# Nanobody variants against Bartonella UPF0102 protein BH12350

The target is the UPF0102 protein BH12350 from Bartonella.

Target sequence: MGKTTQKGHRQKSFYRGVRAEKWAAWWLRCKGFHIAEIRFKTKCGEIDLIARRGNLVLIVEVKARSTLAEAMAAVSRVNERRIEAAADIWLARQKDRALLCVRFDLIAILPWRWPQHIPAFFMSNK

Starting nanobody, with each chain numbered sequentially as shown: EVQLVESGGGLVQPGGSLRLSCAASGFTFSDSAMSWVRQAPGKGLEWVATIVRDDNETDYVDSVKGRFTISRDNAKKSLYLQMNSLRAEDTAVYYCAKISARRRNPYSRGQGTLVTVSS

Predicted starting complex, target first:
Amino acid sequence: MGKTTQKGHRQKSFYRGVRAEKWAAWWLRCKGFHIAEIRFKTKCGEIDLIARRGNLVLIVEVKARSTLAEAMAAVSRVNERRIEAAADIWLARQKDRALLCVRFDLIAILPWRWPQHIPAFFMSNK
Amino acid sequence: EVQLVESGGGLVQPGGSLRLSCAASGFTFSDSAMSWVRQAPGKGLEWVATIVRDDNETDYVDSVKGRFTISRDNAKKSLYLQMNSLRAEDTAVYYCAKISARRRNPYSRGQGTLVTVSS
């Protein structure tokens, strides 16, 4: 029974994580989004990226995984209540909040592929 | 329709206390995050505090931490802001707001209640 150590390749997983957030932010900028927040933290929760294009606001979870299926499964494990709480707090802070529309997206960072941006993947409207 | 009605504003001396109330109707109050925002004379709107579901899930702007307490009563569909140790810079119109990222119409607010902190 093989078990991958947290240090099996020293900095490899750390390096992938840092590049994944950079790649996701870059990808969104190429689509015309301004990055409003990276690792937005509150007492009530945390969001990986928040981006805006006009009145559209993306609440983004970034998952670097070997496959899209694994990235999608990783998002299914997020605490939606905490992400929603952080999103509500961020939205409350915006001066133009009455004009904004929010969408919850996944960006999967996969080996040897461009970022996979899946709009409205989680936290459907109530 | 969403209705939010603020009350409890008034004139108070520096260092004093005031409790704001907001009566809510037209939506499922217990499921909604609720906020207070304020607008000082000649300034834009400033977020003050948010309560998500109960007193354990609150957040405040730094300038009011330790002085203001947001709370809610889901049975009465009411939102509260207890304001202690008031300062002149707290003078503003205070608005009760329903702000929810998962709703199609993510923002509603009332007409506001004026708080004046002055000698």

All structures and binding outcomes here are computed predictions, not measurements.

## CDR2 position 50 and CDR3 position 102

With Thr50→Asn, the binder is predicted to bind far worse than the starting design, which remains the current lead. Thr50, in CDR2, rests against target Ile89, whereas the variant has no reliably modelled binding mode. Asparagine replaces a branched, methyl-bearing side chain with a polar amide, which may be a poor neighbour for an aliphatic patch.

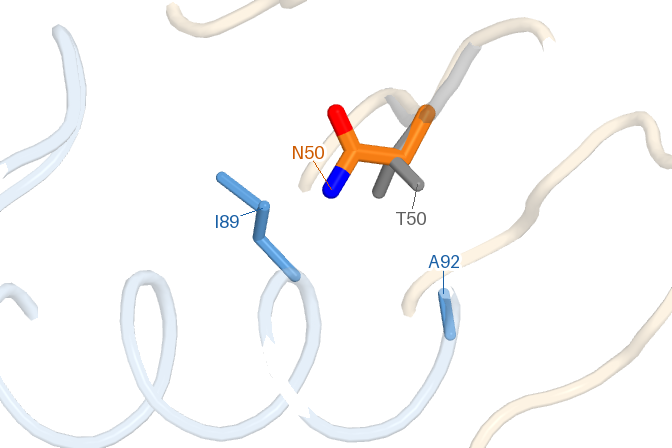
Thr50→Asn laid onto the earlier design's pose near target Ile89 and Ala92, with the old side chain in gray, the new one in orange and target residues in blue. Throughout, dashed lines are the polar contacts of just the one model drawn; the text follows the consensus of the predictions, so the two can differ.

The predicted verdict on Arg102→Trp, in CDR3, is much weaker binding. Arg102 lies against target Glu84, Phe104, Met123 and Lys126, forms a salt bridge with Glu84 and hydrogen-bonds to the backbone of Ser124. Its main chain also bonds to that of target Lys126, despite their like charges. The variant cannot be placed with confidence, but tryptophan lacks the charge and flexible reach that this network probably requires.

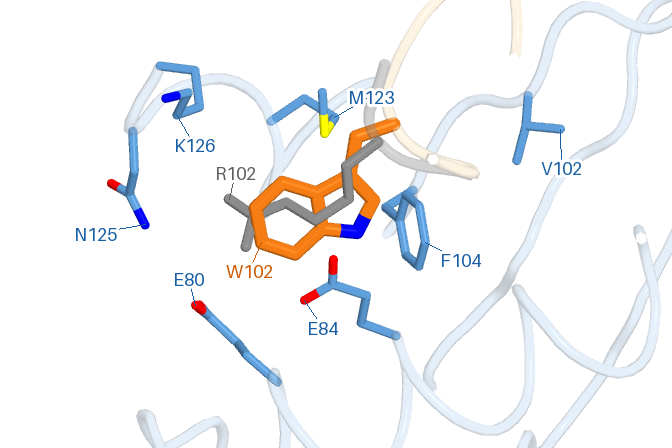
Arg102→Trp with target Glu80, Glu84, Val102, Phe104, Met123, Asn125 and Lys126.

At the same position, Arg102→Pro sharply lowers predicted affinity, and the arrangement of the complex is again uncertain. Proline cannot pair with target Glu84, has no backbone NH to donate and restricts the loop's shape. Since two very different replacements both fare badly, the loss of arginine's own interactions is the simplest explanation.

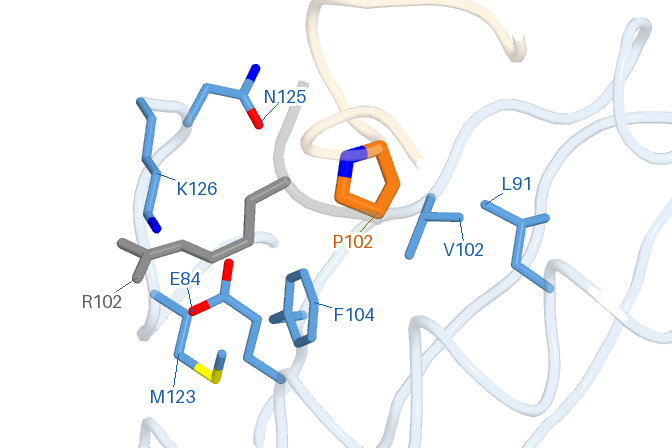
Arg102→Pro laid onto the earlier design's pose, among target residues including Glu84, Phe104, Met123 and Lys126.

## The helical face around target Asp88

The modelled affinity conferred by Ala33→Arg in CDR1 together with Asp59→Glu in CDR2 trails that of the current lead. Ala33 touches only target Asp88, while Arg33 also reaches Glu84 and Ala85 and forms salt bridges with both acids. Binder Glu59 stays against target Ile89 but gives up the salt bridge to Arg93, instead meeting Thr42 and Lys43 and hydrogen-bonding to the Lys43 backbone. The lost bridge or arginine's bulk could outweigh the added contacts, but the two effects cannot be separated.

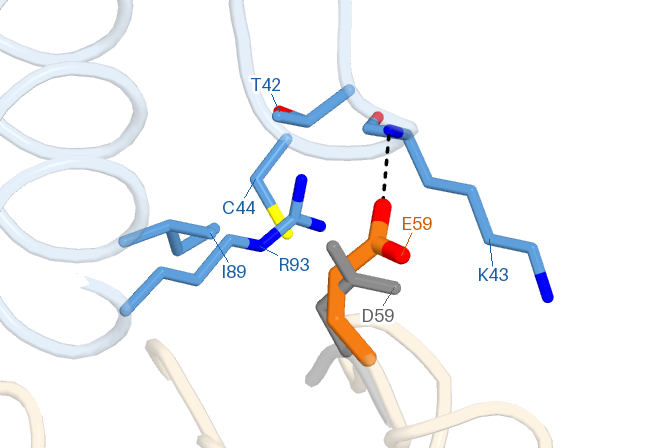
Asp59→Glu with target Thr42, Lys43, Cys44, Ile89 and Arg93.

As for Thr50→Tyr, the binder is expected to bind worse. Threonine's contact with target Ile89 gives way to a complex too uncertain to interpret. An aromatic ring can in principle pack well on isoleucine, so the difficulty may be the space that tyrosine needs.

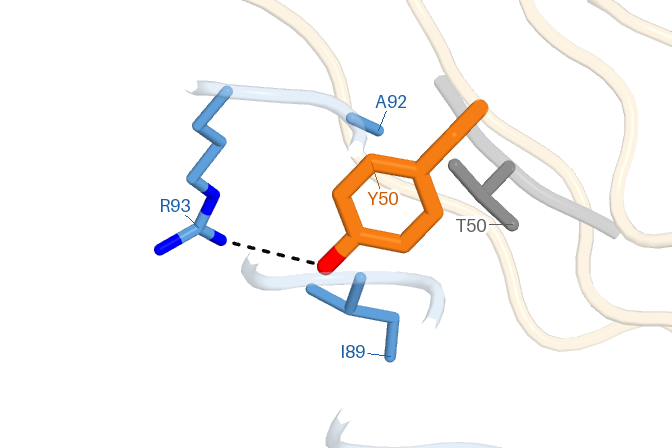
Thr50→Tyr with target Ile89, Ala92 and Arg93.

For Ile99→Tyr, in CDR3, the computed verdict is weaker binding. Ile99 sits against target Leu91, Ala92 and Arg97, and no dependable placement emerges for the variant. A compact aliphatic side chain plausibly fits this largely nonpolar surface better than a long, flat ring with a polar tip.

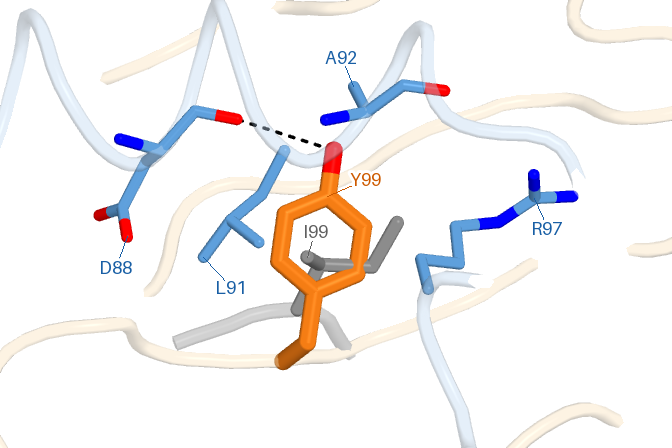
Ile99→Tyr with target Asp88, Leu91, Ala92 and Arg97.

Further along CDR3, Ala101→Met greatly reduces predicted affinity. Ala101 tucks against target Ala87 and Val102 while its backbone hydrogen-bonds to target Asp88. The variant's contacts cannot be assigned with confidence, but such a close approach probably leaves little room for methionine.

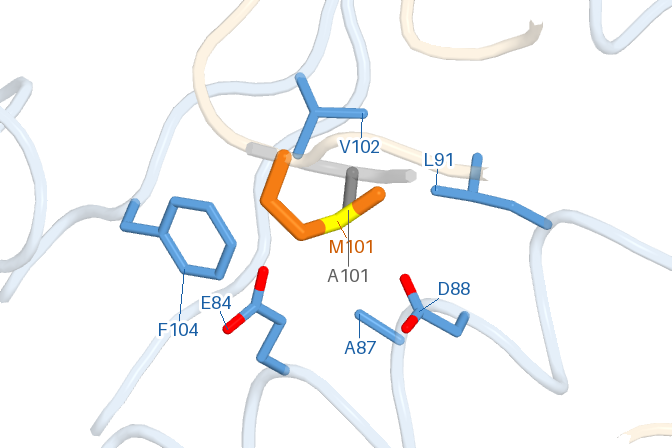
Ala101→Met with target Glu84, Ala87, Asp88, Leu91, Val102 and Phe104.

The predicted affinity conferred by Ala33→Thr far exceeds that of the current lead, and the substitution is carried forward. Threonine keeps alanine's contact with target Asp88 and adds a hydrogen bond to it. A hydroxyl on a short side chain suits a nearby carboxylate, which likely contributes to the gain.

The contacts of CDR2 shift as well. Binder Glu57 now meets target Lys43 and bonds to the backbone of Cys44, binder Thr50 moves from target Ile89 to Ala92, and binder Val52 leaves target Ala85. Some of the benefit may therefore come from a change in how the nanobody sits.

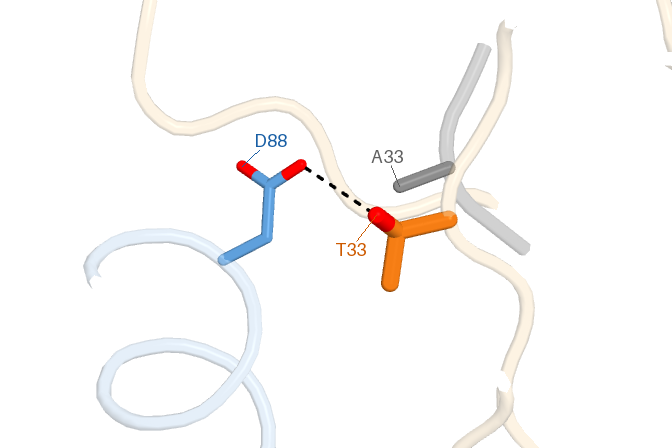
Ala33→Thr with target Asp88.

## CDR3 position 103 and the CDR2 edge near target Cys44

With Arg103→Ser, in CDR3, the binder is predicted to bind better, and this variant, which retains Thr33, becomes the current lead. Neither side chain makes a persistent contact with the target. The only new feature is that binder Arg53 comes near the like-charged target Lys126, so the contacts do not explain the improvement.

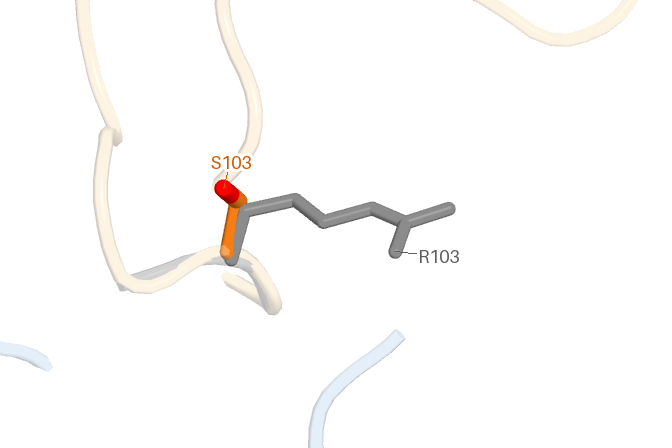
Arg103→Ser, with no target residue close enough to be drawn.

The modelled verdict on Asp55→Phe combined with Asp59→Glu, both in CDR2, is weaker binding. Asp55 has no stable partner on the target, whereas Phe55 reaches target Cys44 and Arg82, and Glu59 this time preserves the salt bridge to target Arg93. Elsewhere, binder Arg53 moves away from target Arg81 and Lys126, and binder Glu57 loses target Ile89. The new ring may unsettle the loop, although the longer acid at position 59 could also be responsible.

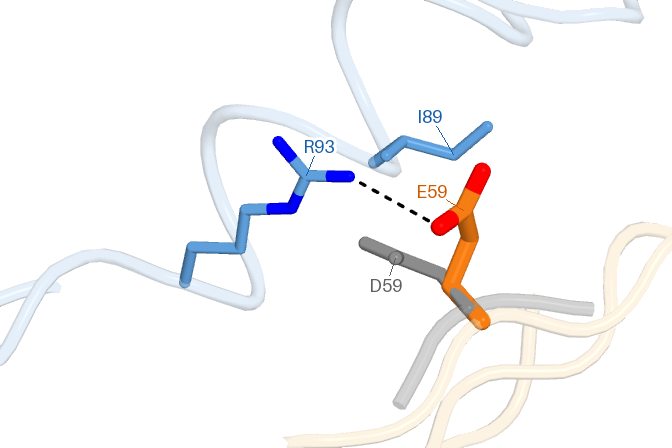
Asp59→Glu with target Ile89 and Arg93.

In the same loop, Glu57→Tyr leaves predicted affinity about unchanged and is not carried forward. Glu57 lies along target Thr42, Lys43, Cys44 and Ile89 and hydrogen-bonds to the backbones of Lys43 and Cys44. Tyrosine keeps only the packing against Lys43 and Cys44, and binder Thr50 parts from target Ala92. The hydrogen bonds may be worth little once competition from water is considered, or the ring's packing may make up for them.

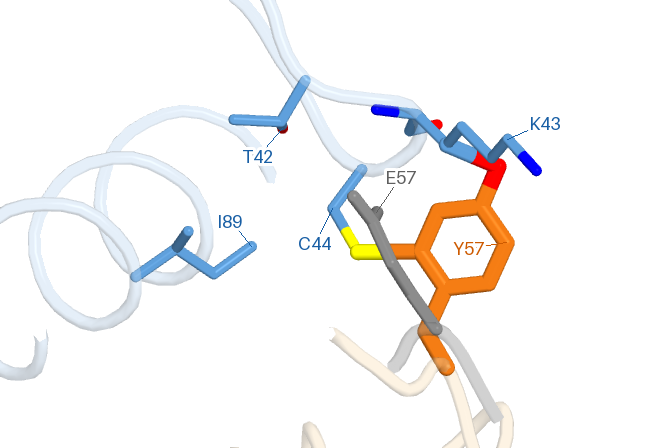
Glu57→Tyr with target Thr42, Lys43, Cys44 and Ile89.

## The surface around target Leu91, Ala92 and Arg97

The computed affinity conferred by Ile99→Leu with Tyr107→Arg, both in CDR3, falls far below that of the current lead. In the lead, Ile99 touches target Asp88, Leu91 and Ala92, and leucine exchanges Asp88 for Arg97. Binder Tyr107 rests on target Arg97 and Ala98, whereas Arg107 makes no lasting contact, possibly because Arg97 repels it.

Binder Glu57 also loses target Ile89 and its bond to the Cys44 backbone. New links to target Arg81, a salt bridge from binder Asp31 and a hydrogen bond to its backbone from binder Arg53, evidently do not compensate. The decline cannot be assigned to either substitution alone.

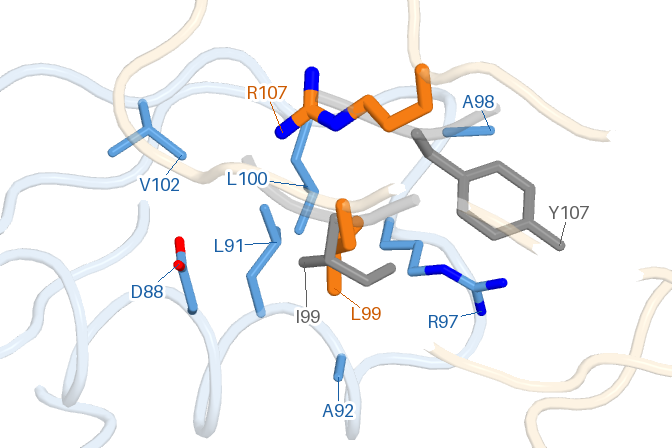
Ile99→Leu and Tyr107→Arg with target residues including Asp88, Leu91, Ala92, Arg97 and Ala98.

As for Thr50→Trp, the binder is predicted to bind far worse. Position 50 switches from target Ala92 to Ile89, and binder Val52 gains target Cys44. Meanwhile the binder's framework Trp47 loses target Ala92, and its Glu57 loses both target Ile89 and the Cys44 backbone bond. The indole appears to claim space at its neighbours' expense, although the earlier asparagine result suggests that size is not the only constraint here.

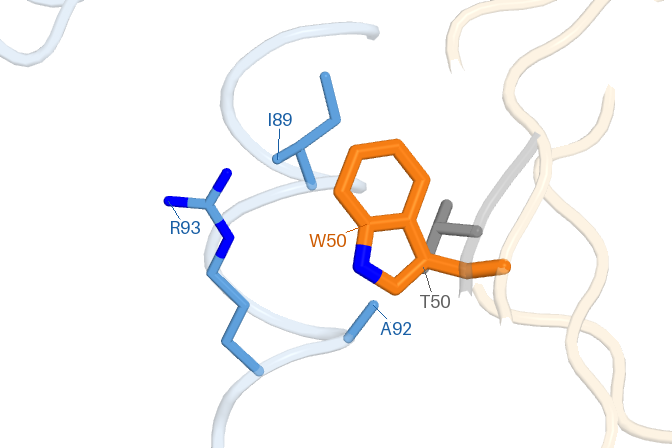
Thr50→Trp with target Ile89, Ala92 and Arg93.

For Ile99→His, the predicted verdict is much weaker binding. Histidine retains target Ala92 and reaches Arg97, but no longer touches Asp88 or Leu91. Binder Arg53 also loses target Arg81, and binder Glu57 its bond to the backbone of target Lys43. A polar imidazole is probably a poor substitute for an aliphatic group beside leucine.

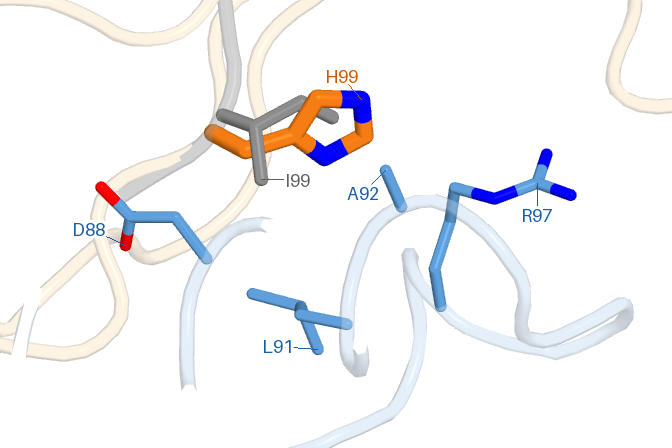
Ile99→His with target Asp88, Leu91, Ala92 and Arg97.

Made again, now alongside Thr33 and Ser103, Ile99→Tyr sharply lowers modelled affinity. The ring contacts target Leu91 and Arg97 and gives up Asp88 and Ala92, while binder Ala101 loses its packing against target Ala87 and Val102. This suggests that the larger residue lifts the adjoining part of CDR3. Every replacement modelled at position 99 in this background trades target Asp88 for Arg97, consistent with a site that prefers isoleucine's shape.

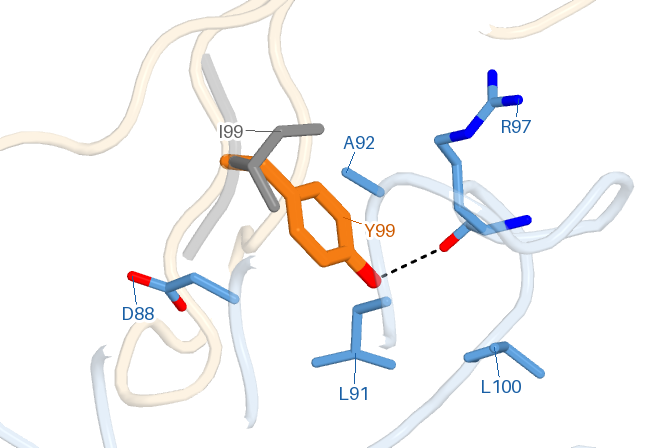
Ile99→Tyr with target Asp88, Leu91, Ala92, Arg97 and Leu100.

## The flanks at target Lys43–Cys44 and Arg97–Ala98

The predicted affinity conferred by Glu57→Ile with Tyr107→Phe exceeds that of the current lead, and both substitutions are carried forward. Ile57 packs against target Lys43 and Cys44, without glutamate's hydrogen bonds or its contacts with Thr42 and Ile89. Binder Phe107 holds target Arg97 and Ala98 as tyrosine does, so the hydroxyl seems dispensable. Binder Pro106 gains target Ala98, while binder Thr50 loses target Ala92. Less polar side chains may be cheaper to bury at these edges, but neither substitution is tested alone.

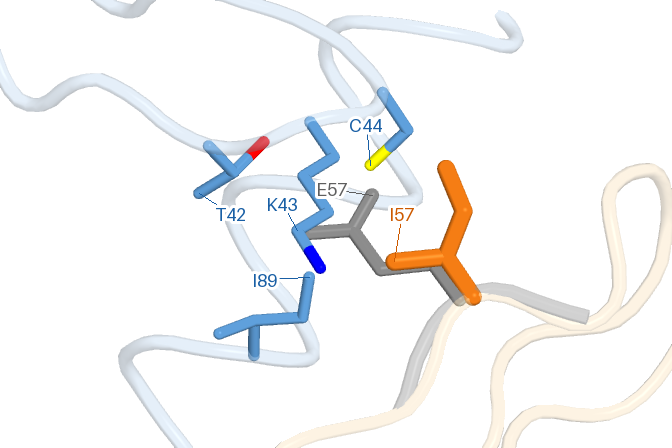
Glu57→Ile with target Thr42, Lys43, Cys44 and Ile89.

With Val52→Phe and Ile57→Gln together in CDR2, the binder is expected to bind far worse. Val52 in the current lead sits against target Ala85 and Ile89, and phenylalanine keeps both while extending to Cys44. Binder Gln57 retains target Cys44 but loses Lys43. Further off, binder Arg53 loses its packing on target Arg81, binder Pro106 leaves target Ala98, and the main-chain bond between binder Arg102 and target Lys126 disappears. Such scattered losses suggest a shift of the whole binder, to which either substitution could contribute.

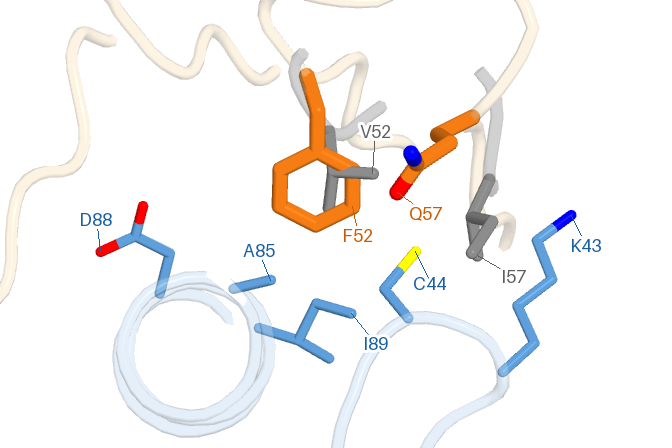
Val52→Phe and Ile57→Gln with target Lys43, Cys44, Ala85, Asp88 and Ile89.

## The interface as a whole

The best design of the series carries Ala33→Thr, Glu57→Ile, Arg103→Ser and Tyr107→Phe. It is predicted to bind far better than the starting nanobody, and its interface is modelled with confidence.

Final sequence: EVQLVESGGGLVQPGGSLRLSCAASGFTFSDSTMSWVRQAPGKGLEWVATIVRDDNITDYVDSVKGRFTISRDNAKKSLYLQMNSLRAEDTAVYYCAKISARSRNPFSRGQGTLVTVSS

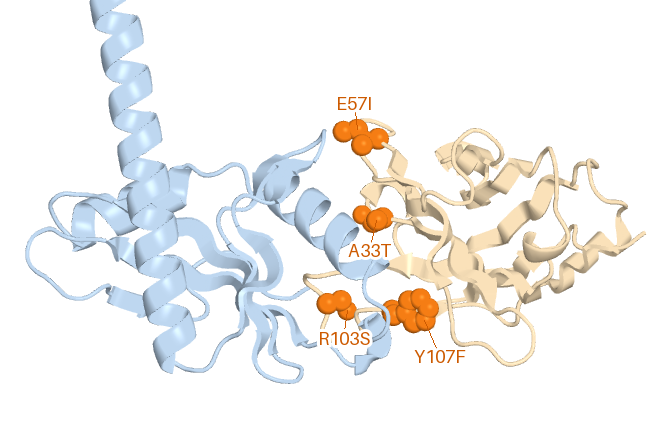
The whole final complex, with the target in pale blue, the binder in pale orange and side chains that differ from the start as orange spheres.

The predictions favor a binder that fits closely against the target's helical face from Glu84 to Arg93. Target Asp88 is best served by a small hydrogen-bonding side chain at binder position 33, where threonine gives the only large gain, and by the backbone of binder Ala101. In CDR3, the preferred residues are isoleucine at 99, against target Leu91 and Ala92, alanine at 101, and arginine at 102, which links target Glu84 to the backbone of Ser124 and Lys126. Serine is favored over arginine at binder position 103, for reasons the contacts do not reveal.

Around this core, the favored design keeps compact Thr50 and Val52, framework Trp47 against target Ala92 and Arg93, and Asp59 paired with target Arg93. Its flanks are nonpolar, with Ile57 on target Lys43 and Cys44 and Phe107 on target Arg97 and Ala98. The support for Val52, Ile57, Asp59 and Phe107 comes from paired substitutions and is less certain, and position 57 also tolerates tyrosine.

The predictions disfavor bulky rings or asparagine at binder position 50, aromatic residues at 99, a long side chain at 101 and the loss of Arg102. They also caution against judging a substitution by its new contacts alone, since several variants that add salt bridges or aromatic packing lose interactions elsewhere and are predicted to bind worse.